A binder for this site has to satisfy two kinds of surface at once. One part of the target is a strand edge with exposed backbone, running from Leu88 through Gly91 to Arg94, with the acidic Glu25 and Glu89 close by. The other is a loop rich in arginine and bulky side chains: Arg53, Arg56, Tyr57, Arg58, Leu61 and Trp62. The first offers hydrogen bonds but leaves little room for error in shape; the second offers positive charge and broad greasy faces. The target is a catechol 2,3-dioxygenase-like lactoylglutathione lyase family enzyme from Actinomycetes, and the sequence shown may be one domain of it. Every structure and every outcome described here was computed, and none has been tested in the laboratory.

Target sequence: MPIATLRGVTLDCADPRALARFYRELTGMRLGYDADDFVALTDGSGFDLGFQRVDRYRAPLWPGQDVPQQLHLDLRVEDLDAAEKLALEFGAVRPDHQPGGDRWRVLLDPAGHPFCLVVG

The binder was a 92-residue miniprotein. Its first strands lay near the target's strand edge, with Ile8 against Leu88 and Glu89 and the Asn11 side chain hydrogen-bonded to the backbone of Ala92 and Arg94. Its first helix met Leu61 through Gln36 and Tyr39, and its C-terminal end reached Arg56 and Arg58. This was the first reference, and each later design was compared with the best one so far.

Starting binder sequence: SLVASAEILANGNNIAVVRRTEEDGTTYLYLGNLMQVIYEVLGEDDIEPTEENIDKAYEAFMKKAEEAGFKASDEDKAEIREAVRKQLEAYQ

Co-folded model of the target and the binder:
Amino acid sequence: MPIATLRGVTLDCADPRALARFYRELTGMRLGYDADDFVALTDGSGFDLGFQRVDRYRAPLWPGQDVPQQLHLDLRVEDLDAAEKLALEFGAVRPDHQPGGDRWRVLLDPAGHPFCLVVG
Amino acid sequence: SLVASAEILANGNNIAVVRRTEEDGTTYLYLGNLMQVIYEVLGEDDIEPTEENIDKAYEAFMKKAEEAGFKASDEDKAEIREAVRKQLEAYQ
């Protein structure tokens, strides 16, 4: 019998509302908590995506380990090109380095966190 | 949704410039991956919000954006320079 369930993931950022809005547009999750220093999105499953304001926020430098990523999210999509286009419109950046070929695409969110769009 | 529209003005050279318009009509520029440019040009040890550092970071970001096709108005340039200042101040 497991002793825990995965309750959520929290991303550091300078602007929780802006980062939450980005993921809300991409995922359709709804606002579950909204304060100056912390915002959370939910889909009703008991899992939350959180956004924690930190002072002197330092965005990752991807690829590489000079400022390593904190974590990255994998977001399942039906069509990589269509999903990328919408993500860019919402404020993602496409880095030049793309190791995923036809299977996944790396983008940077508004806080500079790498995340993957994946098919399958 | 809160965003009424977005226009990608540049996305290349590991940066983005996006003009966003909110539902209330407010329009502003969003600068994607600005901190990467700041690290590249200033390093981690000298990123104080001095006018010299702001100028260096601004010029570096604008070079990448213009190479990616961005056509900045004078108003865009002022807005971007102010965004650079705010980013350096927030980093402290």
């Amino acid at each position: 019998m497991p002793i825990a369930t995965l309750r959520g993931v929290t991303l550091d950022c300078a602007d929780p509302r802006a980062l939450a809005r980005f993921y809300r547009e991409l995922t359709g999750m709804r606002l579950g908590y909204d304060a100056d220093d912390f915002v959370a999105l939910t889909d009703g499953s008991g899992f939350d995506l959180g956004f924690q304001r930190v002072d002197r926020y330092r965005a990752p430098l991807w690829p590489g380990q000079d400022v390593p990523q904190q974590l990255h999210l994998d977001l399942r999509v039906e069509d990589l090109d269509a999903a990328e286009k919408l993500a860019l419109e919402f404020g993602a950046v496409r880095p030049d380095h793309q190791p995923g070929g036809d299977r996944w695409r790396v983008l940077l969110d508004p806080a500079g966190h790498p995340f993957c769009l994946v098919v399958g | 949704s809160l965003v009424a529209s977005a226009e990608i003005l540049a996305n290349g050279n590991n940066i983005a410039v996006v003009r966003r318009t909110e539902e209330d009509g407010t329009t502003y520029l969003y600068l994607g991956n600005l901190m990467q440019v700041i690290y590249e040009v200033l390093g981690e040890d000298d990123i104080e919000p001095t006018e010299e550092n702001i100028d260096k970071a601004y010029e570096a970001f604008m070079k990448k954006a213009e190479e990616a096709g961005f056509k900045a108005s004078d108003e865009d340039k002022a807005e971007i320079r102010e965004a650079v200042r705010k980013q350096l101040e927030a980093y402290q």

The first design carried Q36R + Y91W. Gln36, on the first helix, rested against the target's Leu61. Tyr91, near the end of the last helix, lay against Arg58 and hydrogen-bonded to it, while its backbone bonded to Arg56. Together the mutations were predicted to improve binding, and the pair became the reference. Arg36 kept Leu61 and added a side-chain hydrogen bond to the backbone of Trp62; Trp91 lay against both Arg56 and Arg58. A plausible reason is that the longer, charged side chain and the larger aromatic one each found more to hold, though their shares cannot be separated.

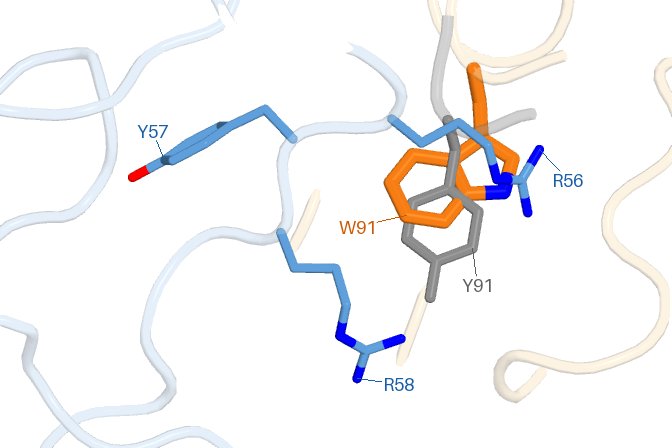
Close-up of Y91W with the target's Arg56, Tyr57 and Arg58; the old side chain is gray, the new one orange and the target's residues blue. Dashes in these pictures mark polar contacts in a single prediction; the description keeps to bonds found in a majority of the models.

The next design tested R20H + E22M on the second strand. In the reference, Arg20 sat close to the target's Arg21, a meeting of like charges, while Glu22 formed a salt bridge with that same arginine. The predicted effect was strongly negative, and the reference stayed. The variant could not be placed reliably on the target, so its contacts cannot be read. Loss of the negative charge facing Arg21 may have contributed, but the two mutations were not tested apart.

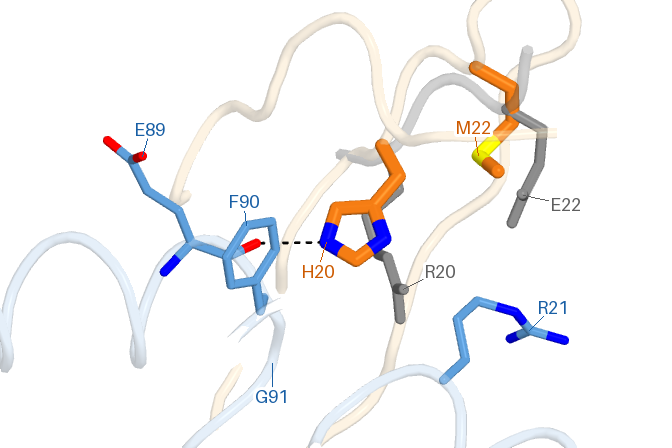
Close-up of R20H and E22M with the target's Arg21, Glu89, Phe90 and Gly91.

R36K then revisited the first helix, exchanging one positive side chain for another. Arg36 had been touching the target's Leu61 and hydrogen-bonding to the backbone of Trp62. The mutation was expected to reduce affinity, by a plain margin, and was not carried forward. No trustworthy placement emerged for Lys36. Since charge was conserved, the likelier difference is that arginine has more hydrogen-bonding capacity than lysine.

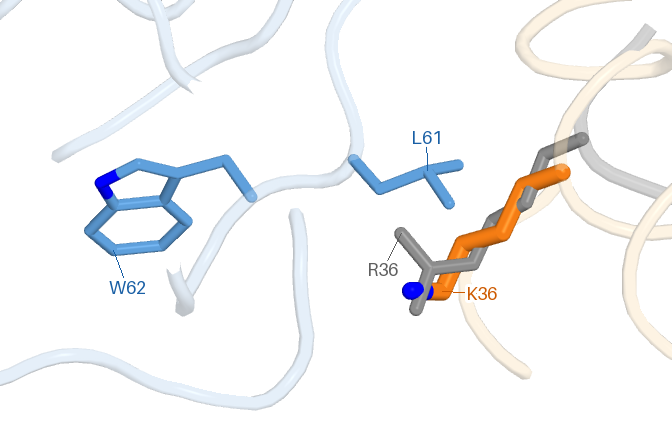
Close-up of R36K with the target's Leu61 and Trp62.

Y30I changed the third strand. Tyr30 lay against the target's Gly91 and hydrogen-bonded to its backbone, so the mutation removed both an aromatic ring and a polar group. It was computed to be highly favorable, and Ile30 entered the reference. Ile30 itself made only slight contact with Phe90 and Gly91. The gains lay elsewhere: Arg20 formed a salt bridge with the target's Glu25, the backbone of Asn33 bonded to that of Pro110, and Tyr39 exchanged a bond to the backbone of Ala59 for one to Arg58. Asn11 lost its contact with Leu88, and Asn14 its bond to the backbone of Asp96. The smaller side chain may have let the binder settle differently, but that is an inference.

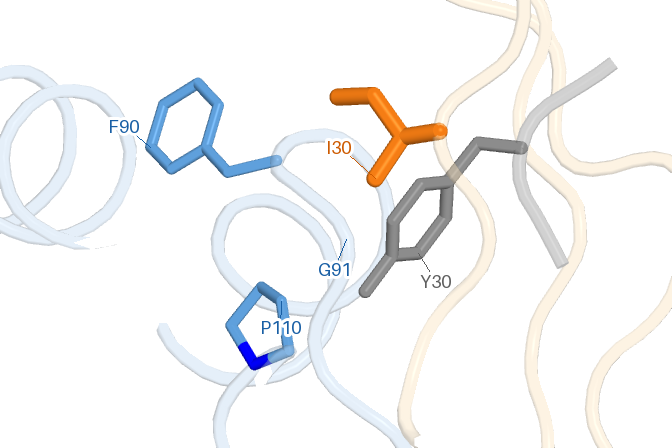
Close-up of Y30I with the target's Phe90, Gly91 and Pro110.

I15L + V41A came next. Ile15, on the second strand, only grazed the target's Val93; Val41, on the first helix, had no steady contact with the target. The pair was predicted to be advantageous, and both mutations were kept. Yet Leu15 grazed Val93 just as Ile15 had, and Ala41 still touched nothing on the target. The contacts therefore do not explain the gain, and neither mutation can claim it alone.

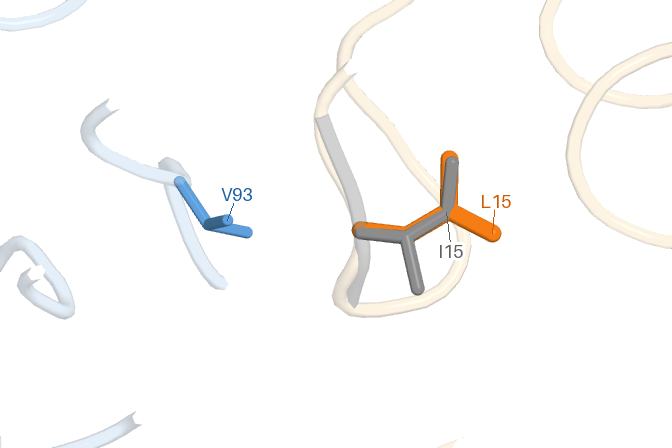
Close-up of I15L with the target's Val93.

V18I added a single methylene group on the second strand, where Val18 rested against the target's Glu89. Such a small enlargement might seem harmless, but it was predicted to be severely damaging, and Val18 remained. The binder shifted on the target, and Ile18 lay against Gly91 instead. Asn11 lost its bond to the backbone of Ala92, Tyr28 its bond to Arg21, and Asn33 its backbone pairing with Pro110, while Tyr39 gained contact with Leu61. The extra bulk probably did not fit the existing arrangement.

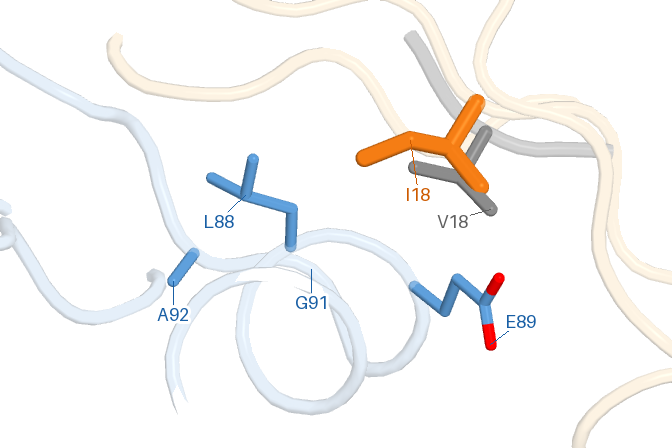
Close-up of V18I with the target's Leu88, Glu89, Gly91 and Ala92.

N11I + W91M altered both ends of the interface. The Asn11 side chain hydrogen-bonded to the backbone of the target's Ala92 and Arg94. Trp91 lay against Arg56 and Tyr57, paired backbone to backbone with Arg56, and bonded through its side chain to the backbone of Tyr57. The combination was expected to reduce affinity greatly, and the reference was unchanged. The model gave no dependable position for either new residue. Neither isoleucine nor methionine can supply the side-chain hydrogen bonds that were removed, which may account for part of the loss; the split between them is unknown.

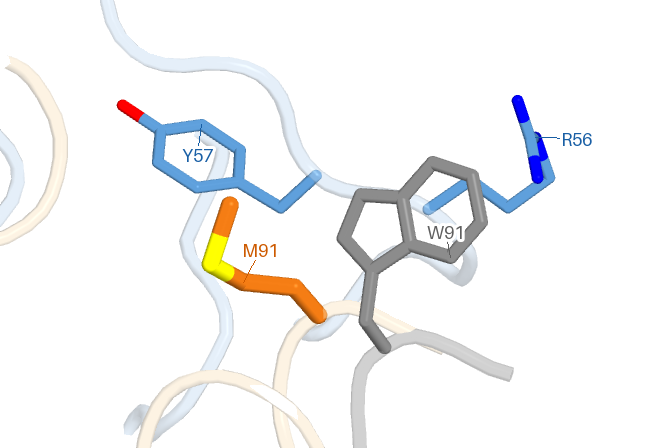
Close-up of W91M with the target's Arg56 and Tyr57.

A6K placed a long, positive side chain on the first strand, where Ala6 had rested against the target's Glu89. With Glu25 also nearby, the charge looked well matched. Even so, the mutation was computed to be very unfavorable, and Ala6 stayed. Lys6 did form a salt bridge with Glu25 and touched Glu89 and Phe90, and Met35 gained contact with Ala59; Val18 lost its contact with Glu89. These contacts do not account for so large a penalty.

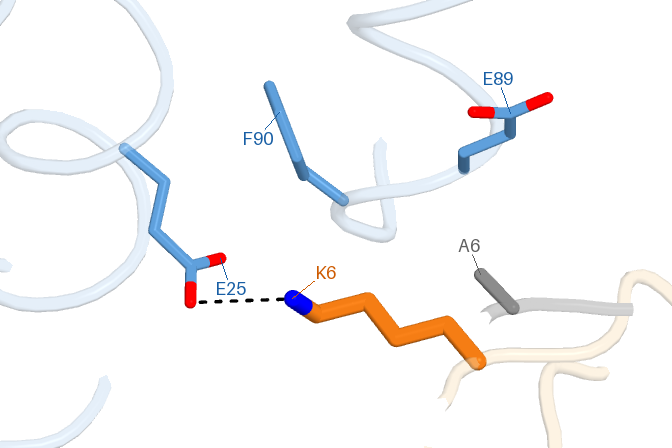
Close-up of A6K with the target's Glu25, Glu89 and Phe90.

A6G tried the opposite direction at the same position, removing the methyl group that met Glu89. This mutation was predicted to be tolerated, with essentially no change, and the reference kept its alanine. Gly6 scarcely met Glu89, and Val18 again lost its contact there. Because that same loss came at no clear cost here, it is unlikely to explain the failure of A6K by itself.

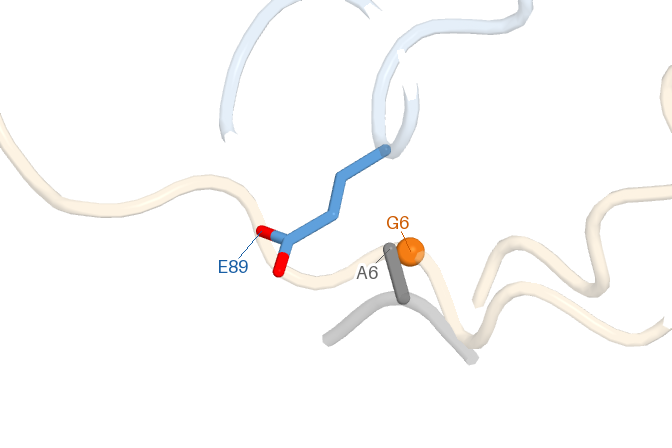
Close-up of A6G with the target's Glu89.

A16F enlarged a small residue on the second strand. Ala16 made only light contact with the target's Gly91, Ala92 and Val93, a stretch that is itself built of modest side chains. The mutation was predicted to impair binding severely and was dropped. The variant had no reliable placement. A large aromatic ring probably could not be accommodated where alanine had sat so close to the target.

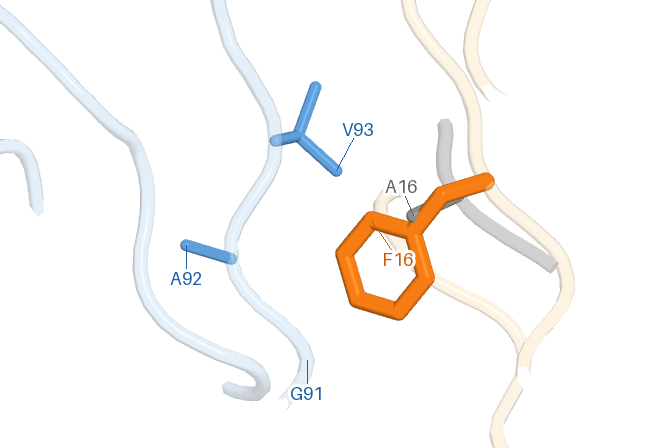
Close-up of A16F with the target's Gly91, Ala92 and Val93.

N14K + Y39W joined a loop mutation to one on the first helix. Asn14 lightly touched the target's Trp62, Val93, Pro95 and Leu108, and Tyr39 lay against Arg58. The predicted effect was strongly negative, and neither mutation was carried forward. With no dependable pose, the new contacts are unknown. Lysine brought a charge into a largely nonpolar neighborhood, which may have hurt, but the contribution of Trp39 cannot be told apart from it.

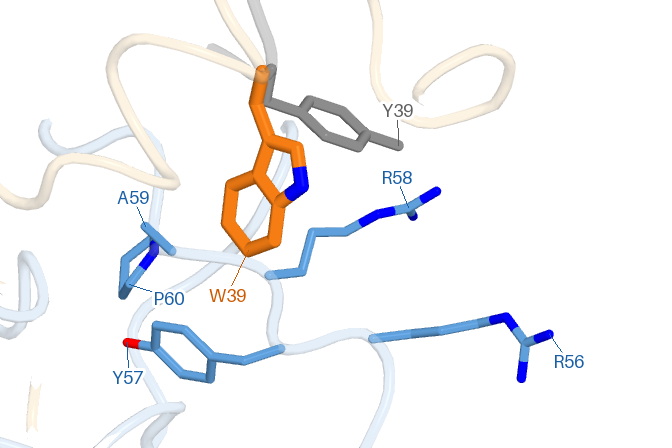
Close-up of Y39W, laid onto the earlier design's pose, with the target's Arg56, Tyr57, Arg58, Ala59 and Pro60.

L34M + R36K returned to the first helix. Leu34 brushed the target's Pro110, while Arg36 still held Leu61 and the backbone of Trp62. Together the mutations were computed to be highly unfavorable, and the reference stood. Met34 had no steady contact with the target; Lys36 kept Leu61 but lost the hydrogen bond to Trp62. That missing bond fits the earlier decline with R36K alone, although the share due to L34M remains open.

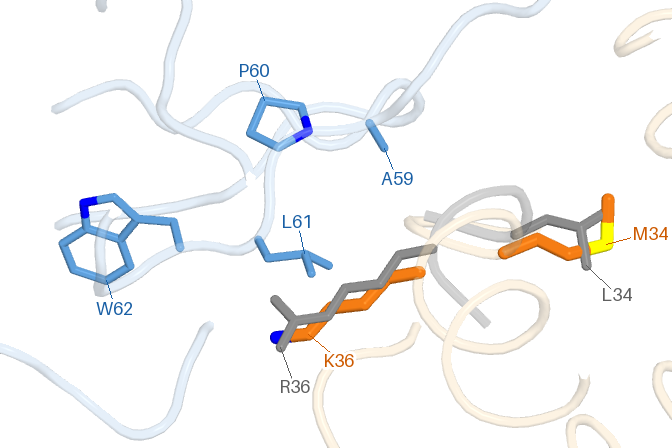
Close-up of R36K and L34M with the target's Ala59, Pro60, Leu61 and Trp62.

Q87M + A90N changed the last helix. Gln87 made slight contact with the target's Ala14, and Ala90 with Arg53. The pair was expected to enhance affinity and became part of the reference. Met87 touched Ala14 as lightly as before, whereas the backbone of residue 90 now hydrogen-bonded to Arg53, and Glu40 gained contact with Leu61. The new backbone bond is a likely contributor, but the mutations were not separated.

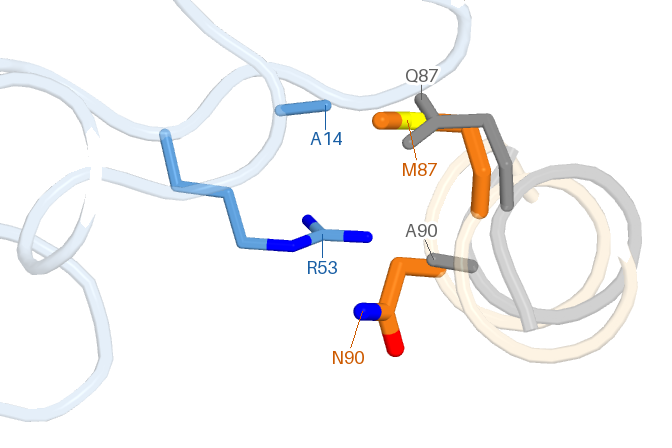
Close-up of A90N and Q87M with the target's Ala14 and Arg53.

V18F brought an aromatic ring to the second-strand position where Val18 met the target's Glu89. It was predicted to be severely damaging, so valine was retained. No trustworthy pose was obtained. Like the smaller enlargement to isoleucine, phenylalanine probably demanded more space than this part of the interface allowed.

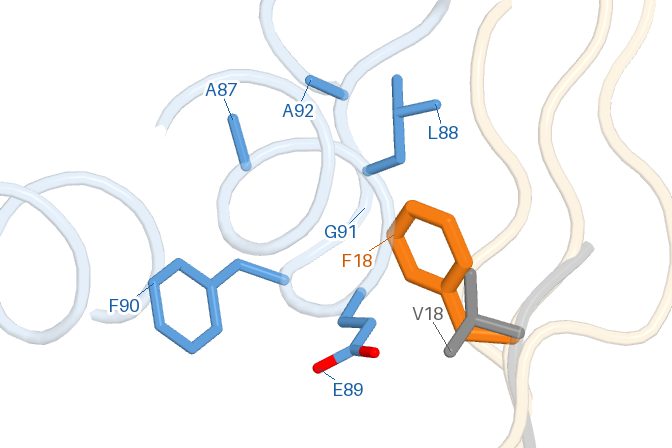
Close-up of V18F, laid onto the earlier design's pose, with the target's Ala87, Leu88, Glu89, Phe90, Gly91 and Ala92.

N14F tested a greasy side chain in the loop. Asn14 still lightly touched Trp62, Val93, Pro95 and Leu108 of the target, surroundings that might appear to welcome an aromatic residue. The mutation was nevertheless expected to reduce affinity sharply, and Asn14 remained. The variant could not be positioned with confidence. Size is a reasonable suspect, since the nonpolar character of phenylalanine suits these neighbors.

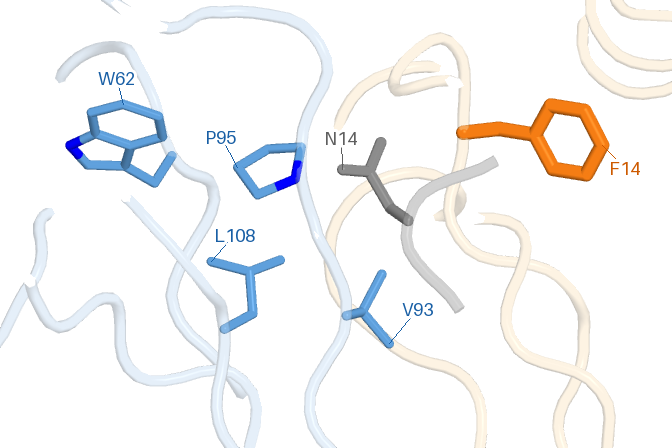
Close-up of N14F with the target's Trp62, Val93, Pro95 and Leu108.

N90E exchanged a neutral polar side chain for an acidic one on the last helix. The backbone of Asn90 bonded to the target's Arg53, and a negative charge near an arginine could seem attractive. The predicted effect was negative, plainly so, and Asn90 was kept. The backbone bond to Arg53 survived, but Glu90 came close to the target's Asp15, and Glu40 lost contact with Leu61. Repulsion between the two acids is the likeliest reason.

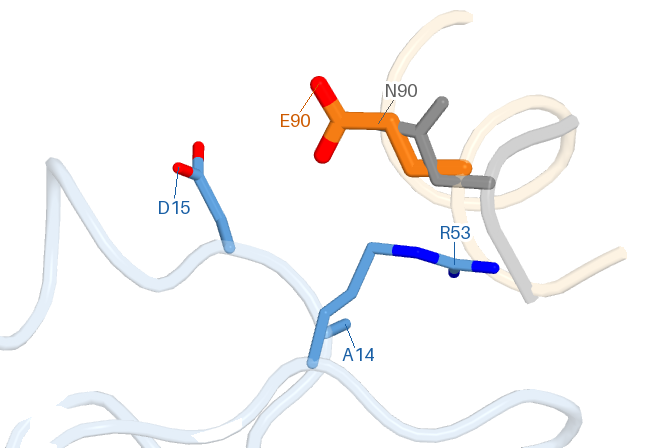
Close-up of N90E with the target's Ala14, Asp15 and Arg53.

E44R reversed a charge in the loop after the first helix, where Glu44 formed salt bridges with the target's Arg56 and Arg58. It was predicted to be severely damaging and was rejected. Arg44 retained only a backbone hydrogen bond to Arg58. Asp46 picked up a salt bridge with Arg56, Met35 touched Ala59, and Trp91 met Arg58, but Val18 lost Glu89, Asn33 lost its backbone pairing with Pro110, and Glu40 lost Leu61. Placing positive charge beside two arginines probably outweighed the gains.

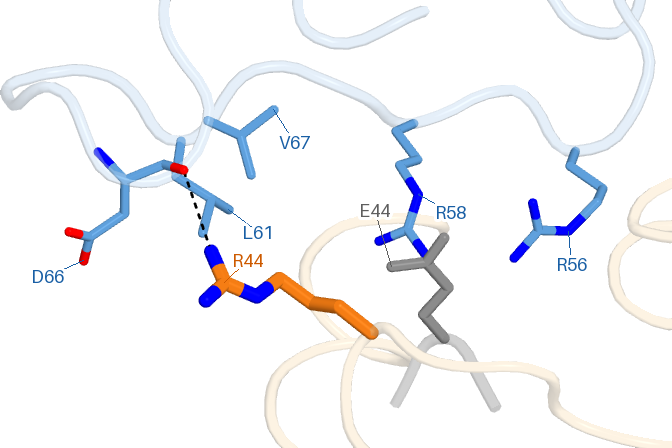
Close-up of E44R with the target's Arg56, Arg58, Leu61, Asp66 and Val67.

A6Q + I8K altered the first strand. Ala6 rested against the target's Glu89, and Ile8 against both Leu88 and Glu89. The pair was computed to be very unfavorable, and the reference was left as it stood. The binder shifted: Gln6 met Phe90, and Lys8 kept only Leu88. Asn11 lost its bond to the backbone of Arg94, Val18 its contact with Glu89, and Asn33 its pairing with Pro110. New contacts from Asn11 to Leu88 and Arg20 to Arg21, and a bond from Asn14 to the backbone of Asp96, did not compensate. A charged side chain replacing a nonpolar one against Leu88 may have contributed, though the two mutations were not isolated.

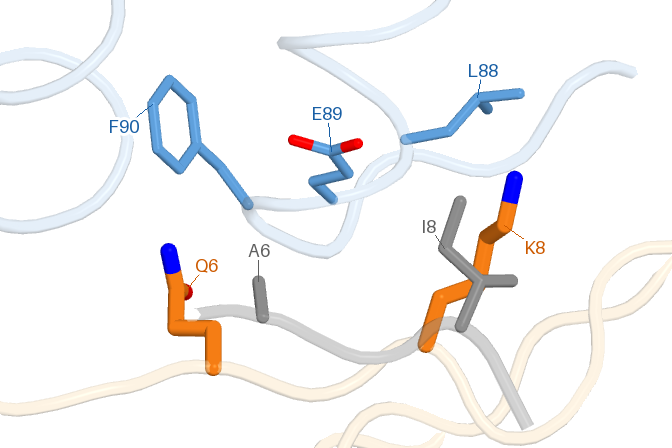
Close-up of I8K and A6Q with the target's Leu88, Glu89 and Phe90.

The overall best was therefore the reference reached with Q87M + A90N. It also carried Q36R, Y91W, Y30I, I15L and V41A, and was predicted to bind far better than the starting binder.

Best binder sequence: SLVASAEILANGNNLAVVRRTEEDGTTYLILGNLMRVIYEALGEDDIEPTEENIDKAYEAFMKKAEEAGFKASDEDKAEIREAVRKMLENWQ

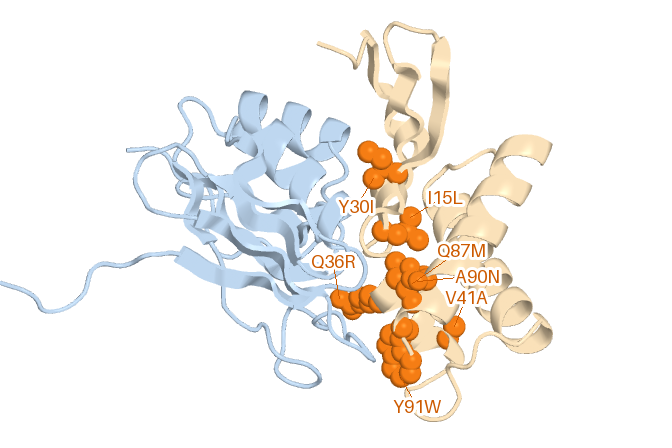
The whole final complex, with the target pale blue, the binder pale orange and the side chains that differ from the start shown as orange spheres.

For this target, the predictions favor a compact, closely fitted surface against the strand edge. Binder position 18 favored valine over both isoleucine and phenylalanine, and position 16 favored alanine over phenylalanine. Position 6 accepted alanine or glycine about equally; lysine there was strongly disfavored despite its salt bridge, and glutamine failed only in company with I8K. Ile8 against Leu88 and Glu89, and the Asn11 side chain bonded to the backbone of Ala92 and Arg94, appear worth keeping, although their replacements were tested only in pairs. At position 30, isoleucine was much preferred to tyrosine, a reminder that removing a visible hydrogen bond can still help. In the loop, Asn14 was favored over phenylalanine.

Against the arginine-rich loop, the predictions favor acid at position 44, where Glu44 faces Arg56 and Arg58, and disfavor arginine there. Position 36 seems to need arginine specifically, to meet Leu61 and the backbone of Trp62: lysine did worse alone and again alongside L34M. At position 91, a large aromatic residue able to hydrogen-bond looks suitable, though tryptophan's advantage over tyrosine came with Q36R and methionine's failure with N11I. At position 90, asparagine was favored over glutamate, which approached Asp15; its gain over alanine came with Q87M. The broader lesson is to match charge to the nearest target residues, to keep side chains small where the strand edge is close, and to judge a new contact by what the rest of the interface gives up for it.